# Side-chain swaps in a minibinder for an MmcQ/YjbR family protein

The target was a bacterial MmcQ/YjbR family DNA-binding protein.

Target sequence: MRSPIARLRRLCLSLPGAWEKVSHGEPTFWTGRKMFASFANAANHHGAGRHAVWCKATPVTQDLLLARSPARYFRPPYVGASGWIGIYLDSDPDWDEVAERLVHAHELAATKKRR

Starting binder: MPPISDARYRRFLAVFNQVLRELRARGLEEEAEALAAEIEREARRKGRSVREIFEAVARMAQNDPDLDDDLILFLIWDYLPNN

Structure prediction before any mutation:
């Protein structure tokens, strides 16, 4: 049996300075003091019965990805208002795309915002 | 542990209220009411005021001087029961 959590963990922890913290039983992934990704378990209230990852992004990227691939991307609760995206991880996800999204999420979180 | 400043809990509340305003502006009134009710329900469950709920959430990050709005939202979500 494949584990999307194990694959996600490997991808996230390969990024520079990334580290993991479990929050409410779910893996969350950080660089410095900023979270860039969180696993969303299918059994929890914030998944619609489907495993997913929430990744840091921007409102522009969120709009683009949801319009382009609505079967794969969604707006997560709370942080979705600030541009985070959800990516479903059930049923043969495109792990190259997931990895690309995680790289971008990590880059956003690692960047000290402007003056 | 240093005490939570008065300004920090107010920022957490302000960030939460901004989410409610954005949901309402997008016509998602039922979702906004559900989030507000979630906070009020937790306050009742713990026998605390809404202010005390946000003070407790702010305490979760009291040693994080670079707190941003996204982390605030995650801390609010993380504080609430998984129901």
């Amino acid at each position: 049996m494949r584990s999307p959590i194990a694959r996600l963990r490997r991808l996230c922890l390969s990024l520079p300075g990334a580290w993991e913290k479990v929050s409410h039983g779910e893996p969350t992934f950080w660089t410095g003091r900023k979270m860039f990704a969180s696993f969303a378990n299918a059994a929890n209230h914030h998944g619609a019965g489907r495993h997913a990852v929430w990744c840091k992004a921007t409102p522009v990227t969120q709009d683009l990805l949801l319009a382009r691939s609505p079967a794969r991307y969604f707006r997560p609760p709370y942080v979705g208002a600030s541009g985070w995206i959800g990516i479903y991880l059930d049923s043969d996800p495109d792990w190259d795309e997931v990895a690309e999204r995680l790289v971008h999420a990590h880059e956003l979180a690692a960047t000290k915002k402007r003056r | 542990m240093p005490p939570i400043s008065d300004a920090r809990y107010r920022r957490f509340l302000a960030v939460f209220n901004q989410v409610l305003r954005e949901l309402r502006a997008r016509g998602l009134e039922e979702e906004a009411e559900a989030l507000a009710a979630e906070i009020e329900r937790e306050a009742r469950r713990k026998g605390r005021s809404v202010r005390e709920i946000f003070e407790a959430v702010a305490r979760m990050a009291q040693n994080d001087p670079d707190l941003d709005d996204d982390l605030i939202l995650f801390l609010i979500w993380d504080y609430l029961p998984n129901n």

All structures and binding outcomes here came from computational prediction, not measurement.

## Design 1: E31->D, D70->L, D78->Y and Y79->G

These swaps were predicted to weaken binding greatly relative to the starting binder, and no reliable complex emerged. In binder helix 4, D70 had formed a salt bridge with target K56 and hydrogen bonds with target S82 and W84. Leucine can make neither, so it was a plausible, though untested, culprit.

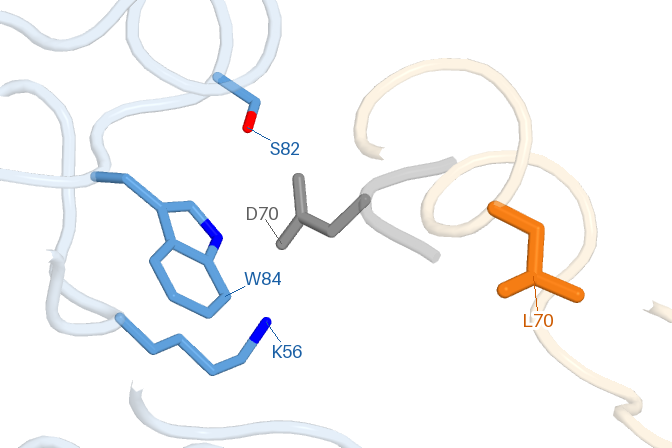
D70->L laid onto the earlier pose near target K56, S82 and W84, with the old side chain gray, the new one orange and target residues blue. These views use one predicted model apiece and draw its polar contacts as dashes; the discussion ignores those that don't recur across predictions.

## Design 2: L73->Y

This swap was predicted to diminish binding. L73, in binder helix 4, had rested against target Y78 and V79, whereas the tyrosine version could not be placed with confidence. The larger, more polar ring probably fitted poorly on this hydrophobic patch.

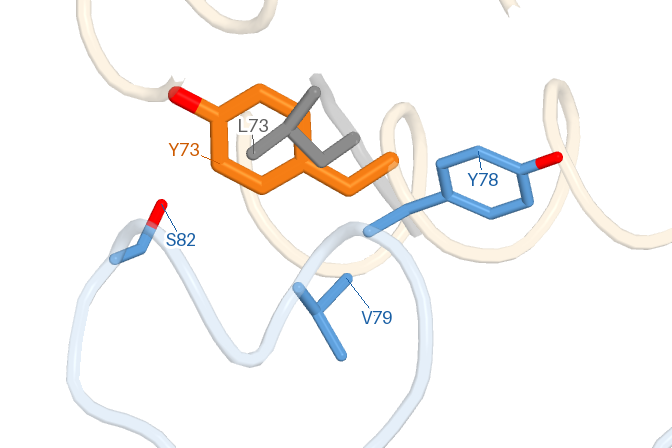
L73->Y beside target Y78, V79 and S82.

## Design 3: D78->S

Predicted binding strengthened greatly, making this the best design so far. In binder helix 4, D78 had hydrogen-bonded to target S23 and H24; serine kept only the packing against H24. Elsewhere, binder L23 reached target A81, binder M60 met target H24, and binder E31 formed a salt bridge with target R75. A small, neutral residue may have let the binder settle better, outweighing the lost hydrogen bonds.

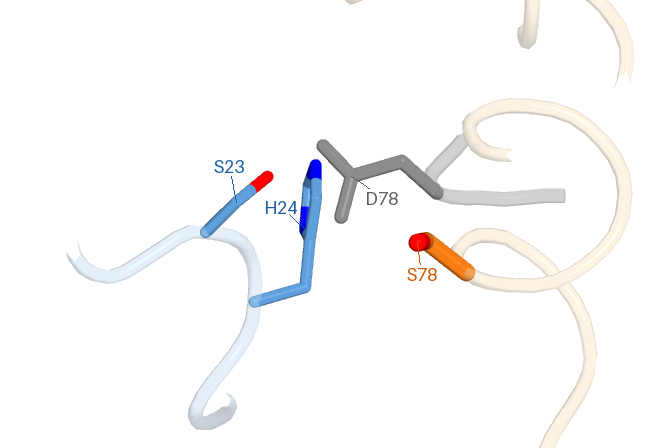
D78->S beside target S23 and H24.

## Design 4: M60->E

Predicted binding hardly changed, and the D78->S binder remained the best design so far. In binder helix 3, methionine's packing against target H24 gave way to a hydrogen bond from glutamate. Histidine can accept either kind of partner, and the trade appeared even.

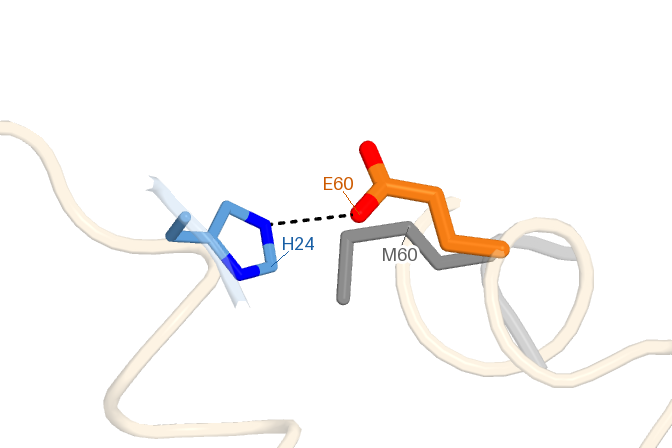
M60->E beside target H24.

## Design 5: I39->F, L73->W, S78->H and P81->Y

Together these were predicted to diminish binding sharply. Each introduced a ring larger than the old side chain, including at binder 73, facing target Y78 and V79, and binder 78, facing target H24. Crowding was a reasonable guess, but without a trustworthy model no single swap could be blamed.

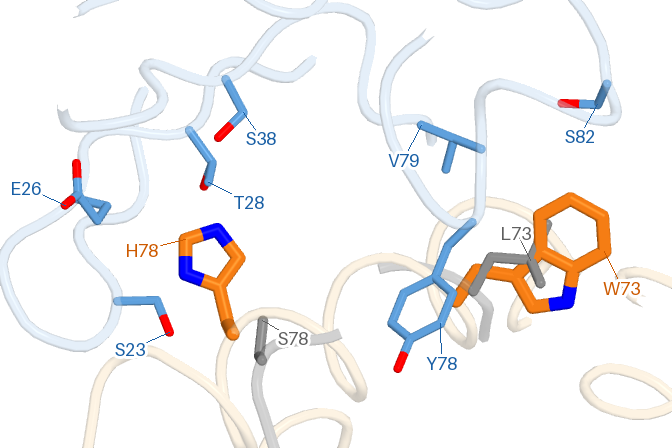
L73->W and S78->H near target S23, E26, Y78 and V79.

## Design 6: F74->Y and L80->M

This pair was predicted to strengthen binding and became the best design so far. In binder helix 4, tyrosine kept phenylalanine's packing on target T28 and M35, left S23, reached W54 and hydrogen-bonded to S38. Its hydroxyl seemed to suit a hydrophobic site with a polar edge. In the following binder loop, M80 retained leucine's contact with target Y78 and added H45, so either swap could have helped.

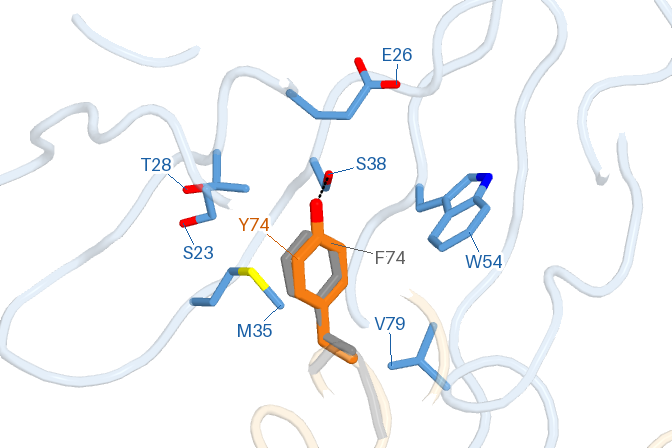
F74->Y among target T28, M35, S38 and W54.

## Design 7: E22->Q, E38->D, L73->M and Y74->H

Binding was predicted to weaken, and the swaps were dropped. In binder helix 2, the shorter D38 kept a hydrogen bond to target Y78 but lost the one to H46. Binder H74 still bonded to target S38 but no longer packed on T28, while binder M73 preserved leucine's contacts and Q22 had no stable partner. Reduced reach at 38 and 74 may have contributed.

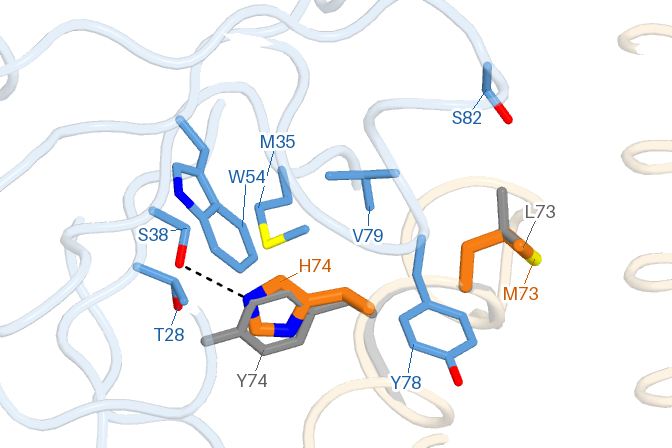
Y74->H and L73->M near target T28, S38, W54, Y78 and V79.

## Design 8: E38->Q, D64->K, L71->F and L73->V

The prediction was for diminished binding. Binder Q38 lost the hydrogen bond to target H46, and K64, in a binder loop, brought positive charge near target K21. In binder helix 4, V73 kept leucine's partners and F71 spread from target W30 onto S23 and M35, but Y74 lost its bond to target S38. The extra packing apparently did not offset the polar costs.

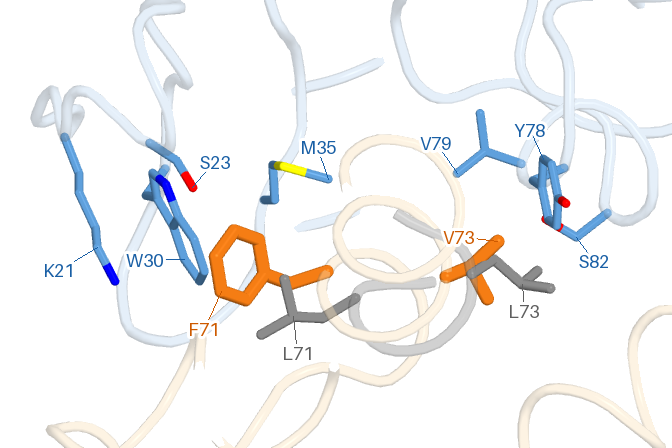
L71->F and L73->V near target W30, M35, Y78 and V79.

## Design 9: R26->H and L73->N

These swaps were predicted to weaken binding severely, leaving the binder's placement uncertain. R26, in binder helix 1, had packed on target P59, hydrogen-bonded to Q62 and paired with D63, despite lying near target R75. Histidine is shorter and mostly uncharged, while asparagine at binder 73 is polar for a hydrophobic patch. Either could have been responsible.

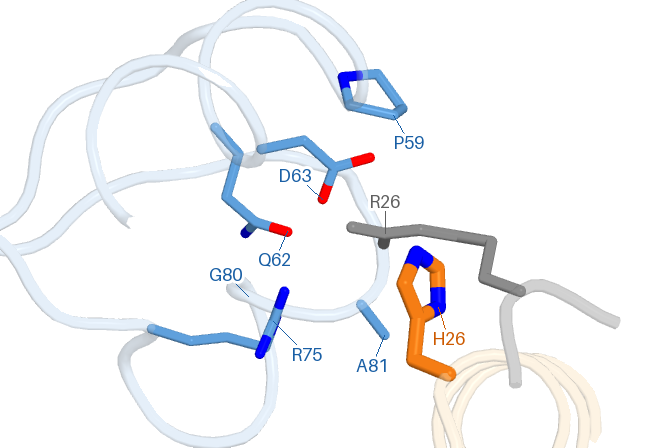
R26->H near target P59, Q62, D63 and R75.

## Design 10: F16->I, V19->K, D68->W and N82->H

A large drop in binding was predicted, with no dependable bound structure. In binder helix 1, F16 and V19 had packed on target Y78 and A81, respectively. In the binder's loops, D68 had paired with target K34, and N82 had hydrogen-bonded to target H45. Tryptophan could not replace that salt bridge, but the effects were inseparable.

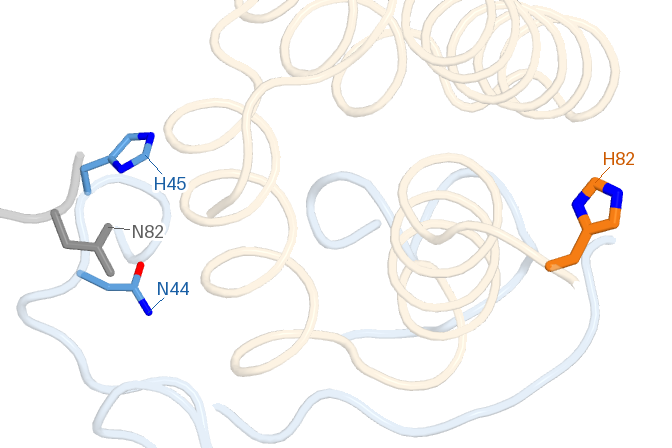
N82->H laid onto the earlier pose near target N44 and H45.

## Design 11: D70->W and I76->F

Predicted binding again fell steeply, and the complex could not be modelled reliably. Both swaps enlarged binder helix 4 residues: I76 had touched target Y78, and D70 had engaged target K56, S82 and W84. As in design 1, losing the aspartate accompanied a large setback, although it was never replaced alone.

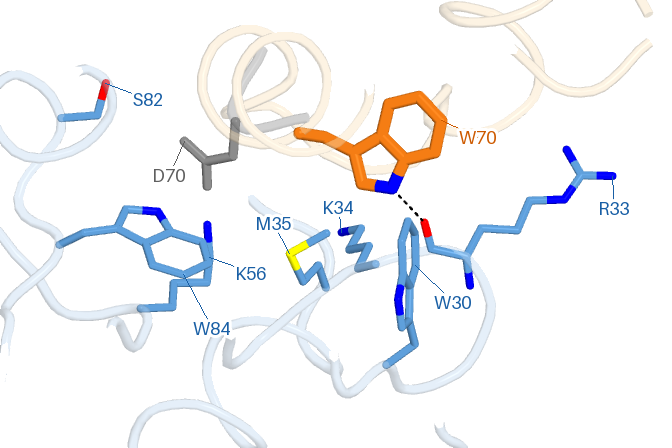
D70->W near target K56, S82 and W84.

## Design 12: W77->A

This swap left predicted binding about level, and design 6 stayed the best design so far. W77, in binder helix 4, had packed on target N44, H46, W54, P77 and Y78 and hydrogen-bonded to H46. Alanine retained only W54 and Y78. The contacts did not explain why so much could go at so little cost.

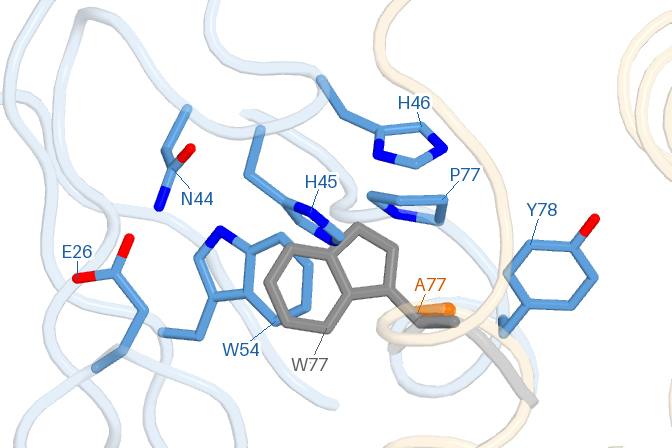
W77->A near target H46, W54, P77 and Y78.

## Design 13: L75->D and P81->K

No clear change in binding was predicted, and neither swap was kept. Binder 75, in helix 4, only grazed target H24 as leucine or aspartate. In the binder's final loop, P81's backbone hydrogen bond to target H45 was replaced by a bond from K81 to the backbone of target H24, perhaps an even exchange.

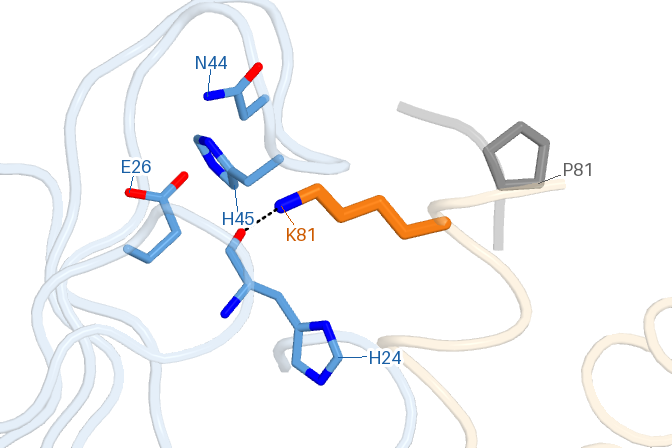
P81->K near target H24 and H45.

## Design 14: V19->A, I39->V, A56->G and W77->A

This set was predicted to boost binding and became the best design so far. Binder A19 loosened its contact with target A81, V39 in helix 2 still only brushed target Y78, and position 56 in helix 3 had no steady partner. Binder A77 again touched target W54 and Y78, while binder L35 gained target P77. Smaller side chains may have allowed a better fit. W77->A alone had been neutral, so the gain presumably needed at least one other swap.

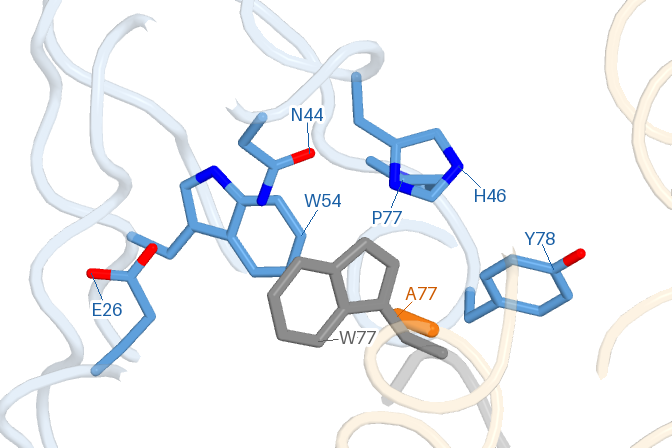
W77->A among target H46, W54, P77 and Y78.

## Design 15: D66->E

Predicted binding was essentially unchanged, so D66 stayed. Either acid in this binder loop packed against target R33 and formed a salt bridge with it. The flexible arginine probably accommodated the difference in length.

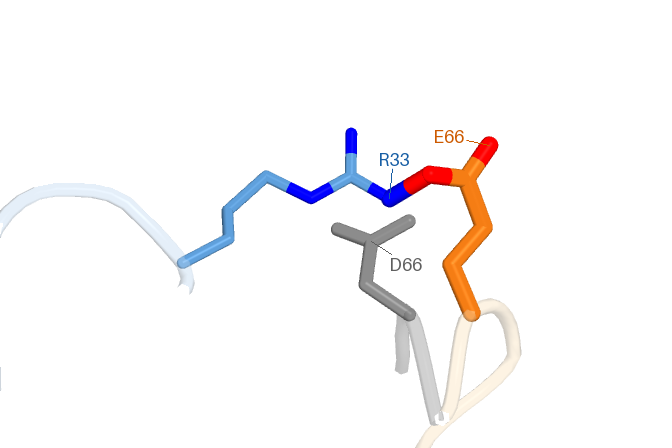
D66->E beside target R33.

## Design 16: M60->Y, Y74->Q, A77->F and M80->L

These were predicted to diminish binding substantially. Binder Q74 kept the hydrogen bond to target S38 but lost packing on T28 and M35, hinting that the ring mattered too. Binder L80 drew back from target Y78, and binder E38 lost its bond to target H46. New contacts from binder F77 to target H45 and P77, and a backbone hydrogen bond between binder Y60 and target H24, did not compensate.

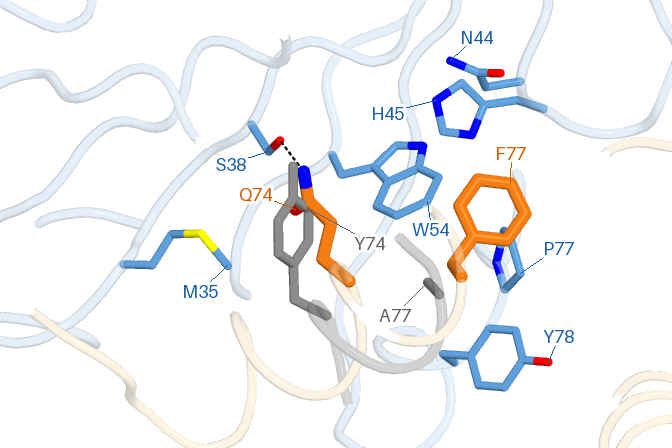
Y74->Q and A77->F near target M35, S38, W54 and Y78.

## Design 17: E22->R, E31->L, E38->R and L71->V

Weaker binding was predicted, and design 14 remained the best design so far. In binder helix 2, L31 lost the salt bridge to target R75, and R38 gave up hydrogen bonds to target H45, H46 and Y78. Binder R22 stayed peripheral and V71 still touched target W30, so the two missing helix 2 glutamates were the likelier cause.

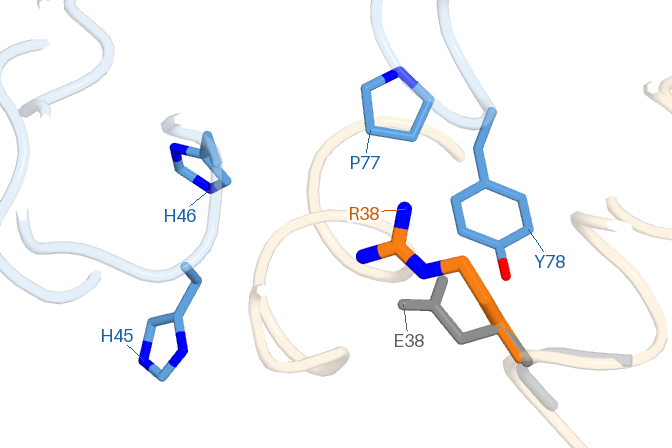
E38->R near target H45, H46 and Y78.

## Design 18: A61->S and P81->A

The pair made little difference to predicted binding and was set aside. Binder 61, in helix 3, had no lasting target contact either way. Binder A81 lost the backbone hydrogen bond to target H45 and only skimmed that loop-facing edge of the site.

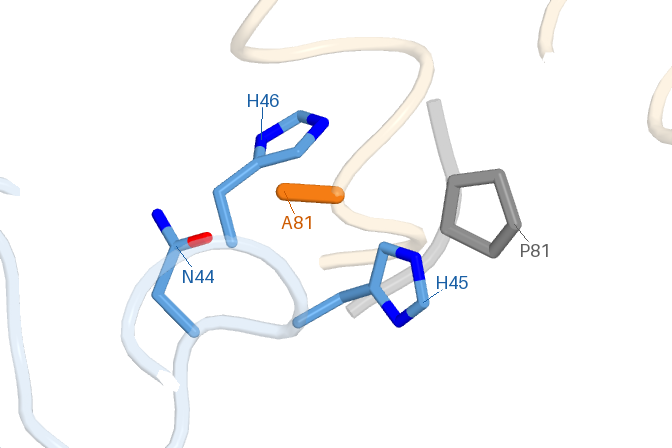
P81->A near target N44, H45 and H46.

## Design 19: P81->A

On its own, this swap also left predicted binding much the same and was not adopted. The backbone bond to target H45 disappeared again, while binder E38 gained packing on target H46. That bond appeared dispensable.

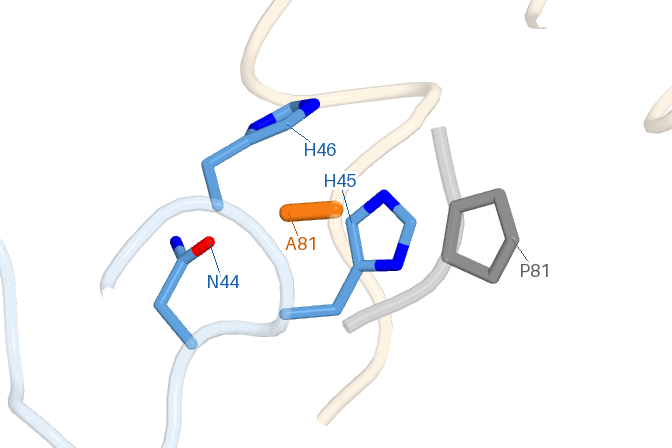
P81->A beside target N44, H45 and H46.

## What this target wants from a binder

The best overall was design 14, carrying V19->A, I39->V, A56->G, F74->Y, W77->A, D78->S and L80->M. It had a confidently modelled interface and was predicted to bind far more strongly than the starting binder.

Final binder: MPPISDARYRRFLAVFNQALRELRARGLEEEAEALAAEVEREARRKGRSVREIFEGVARMAQNDPDLDDDLILYLIASYMPNN

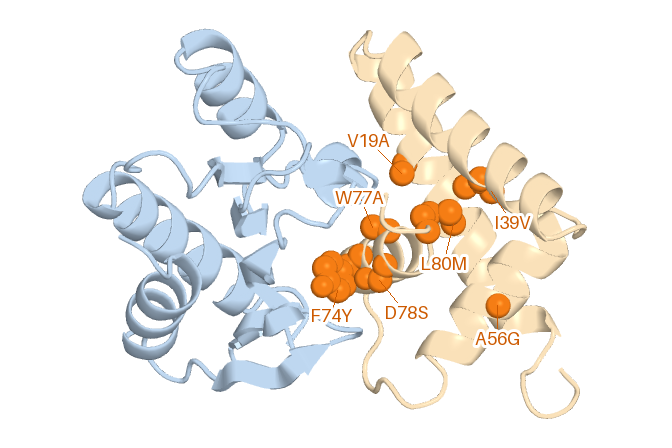
The final complex, with the target pale blue, the binder pale orange and side chains that differ from the start as orange spheres.

The predictions favored a hydrophobic cluster around target Y78, supplied by binder F16, L35, L73, I76 and M80. At binder 74 they favored tyrosine, which combined ring packing on target T28, M35 and W54 with a hydrogen bond to S38. The clearest single gain came from small, neutral serine at binder 78, while alanine sufficed at 77.

Around this core, they favored keeping binder R26, E31, D68 and D70 opposite target D63, R75, K34 and K56, respectively, and binder E38 within reach of target H45, H46 and Y78. That evidence came from combined swaps and was less certain. Binder 60, 66 and 81 tolerated the single swaps tried.

The predictions argued against aromatic or polar residues at binder 73 and, more tentatively, against hydrophobic replacements for D70, bulk at 78, abandoning tyrosine at 74, or positive charge near target K21.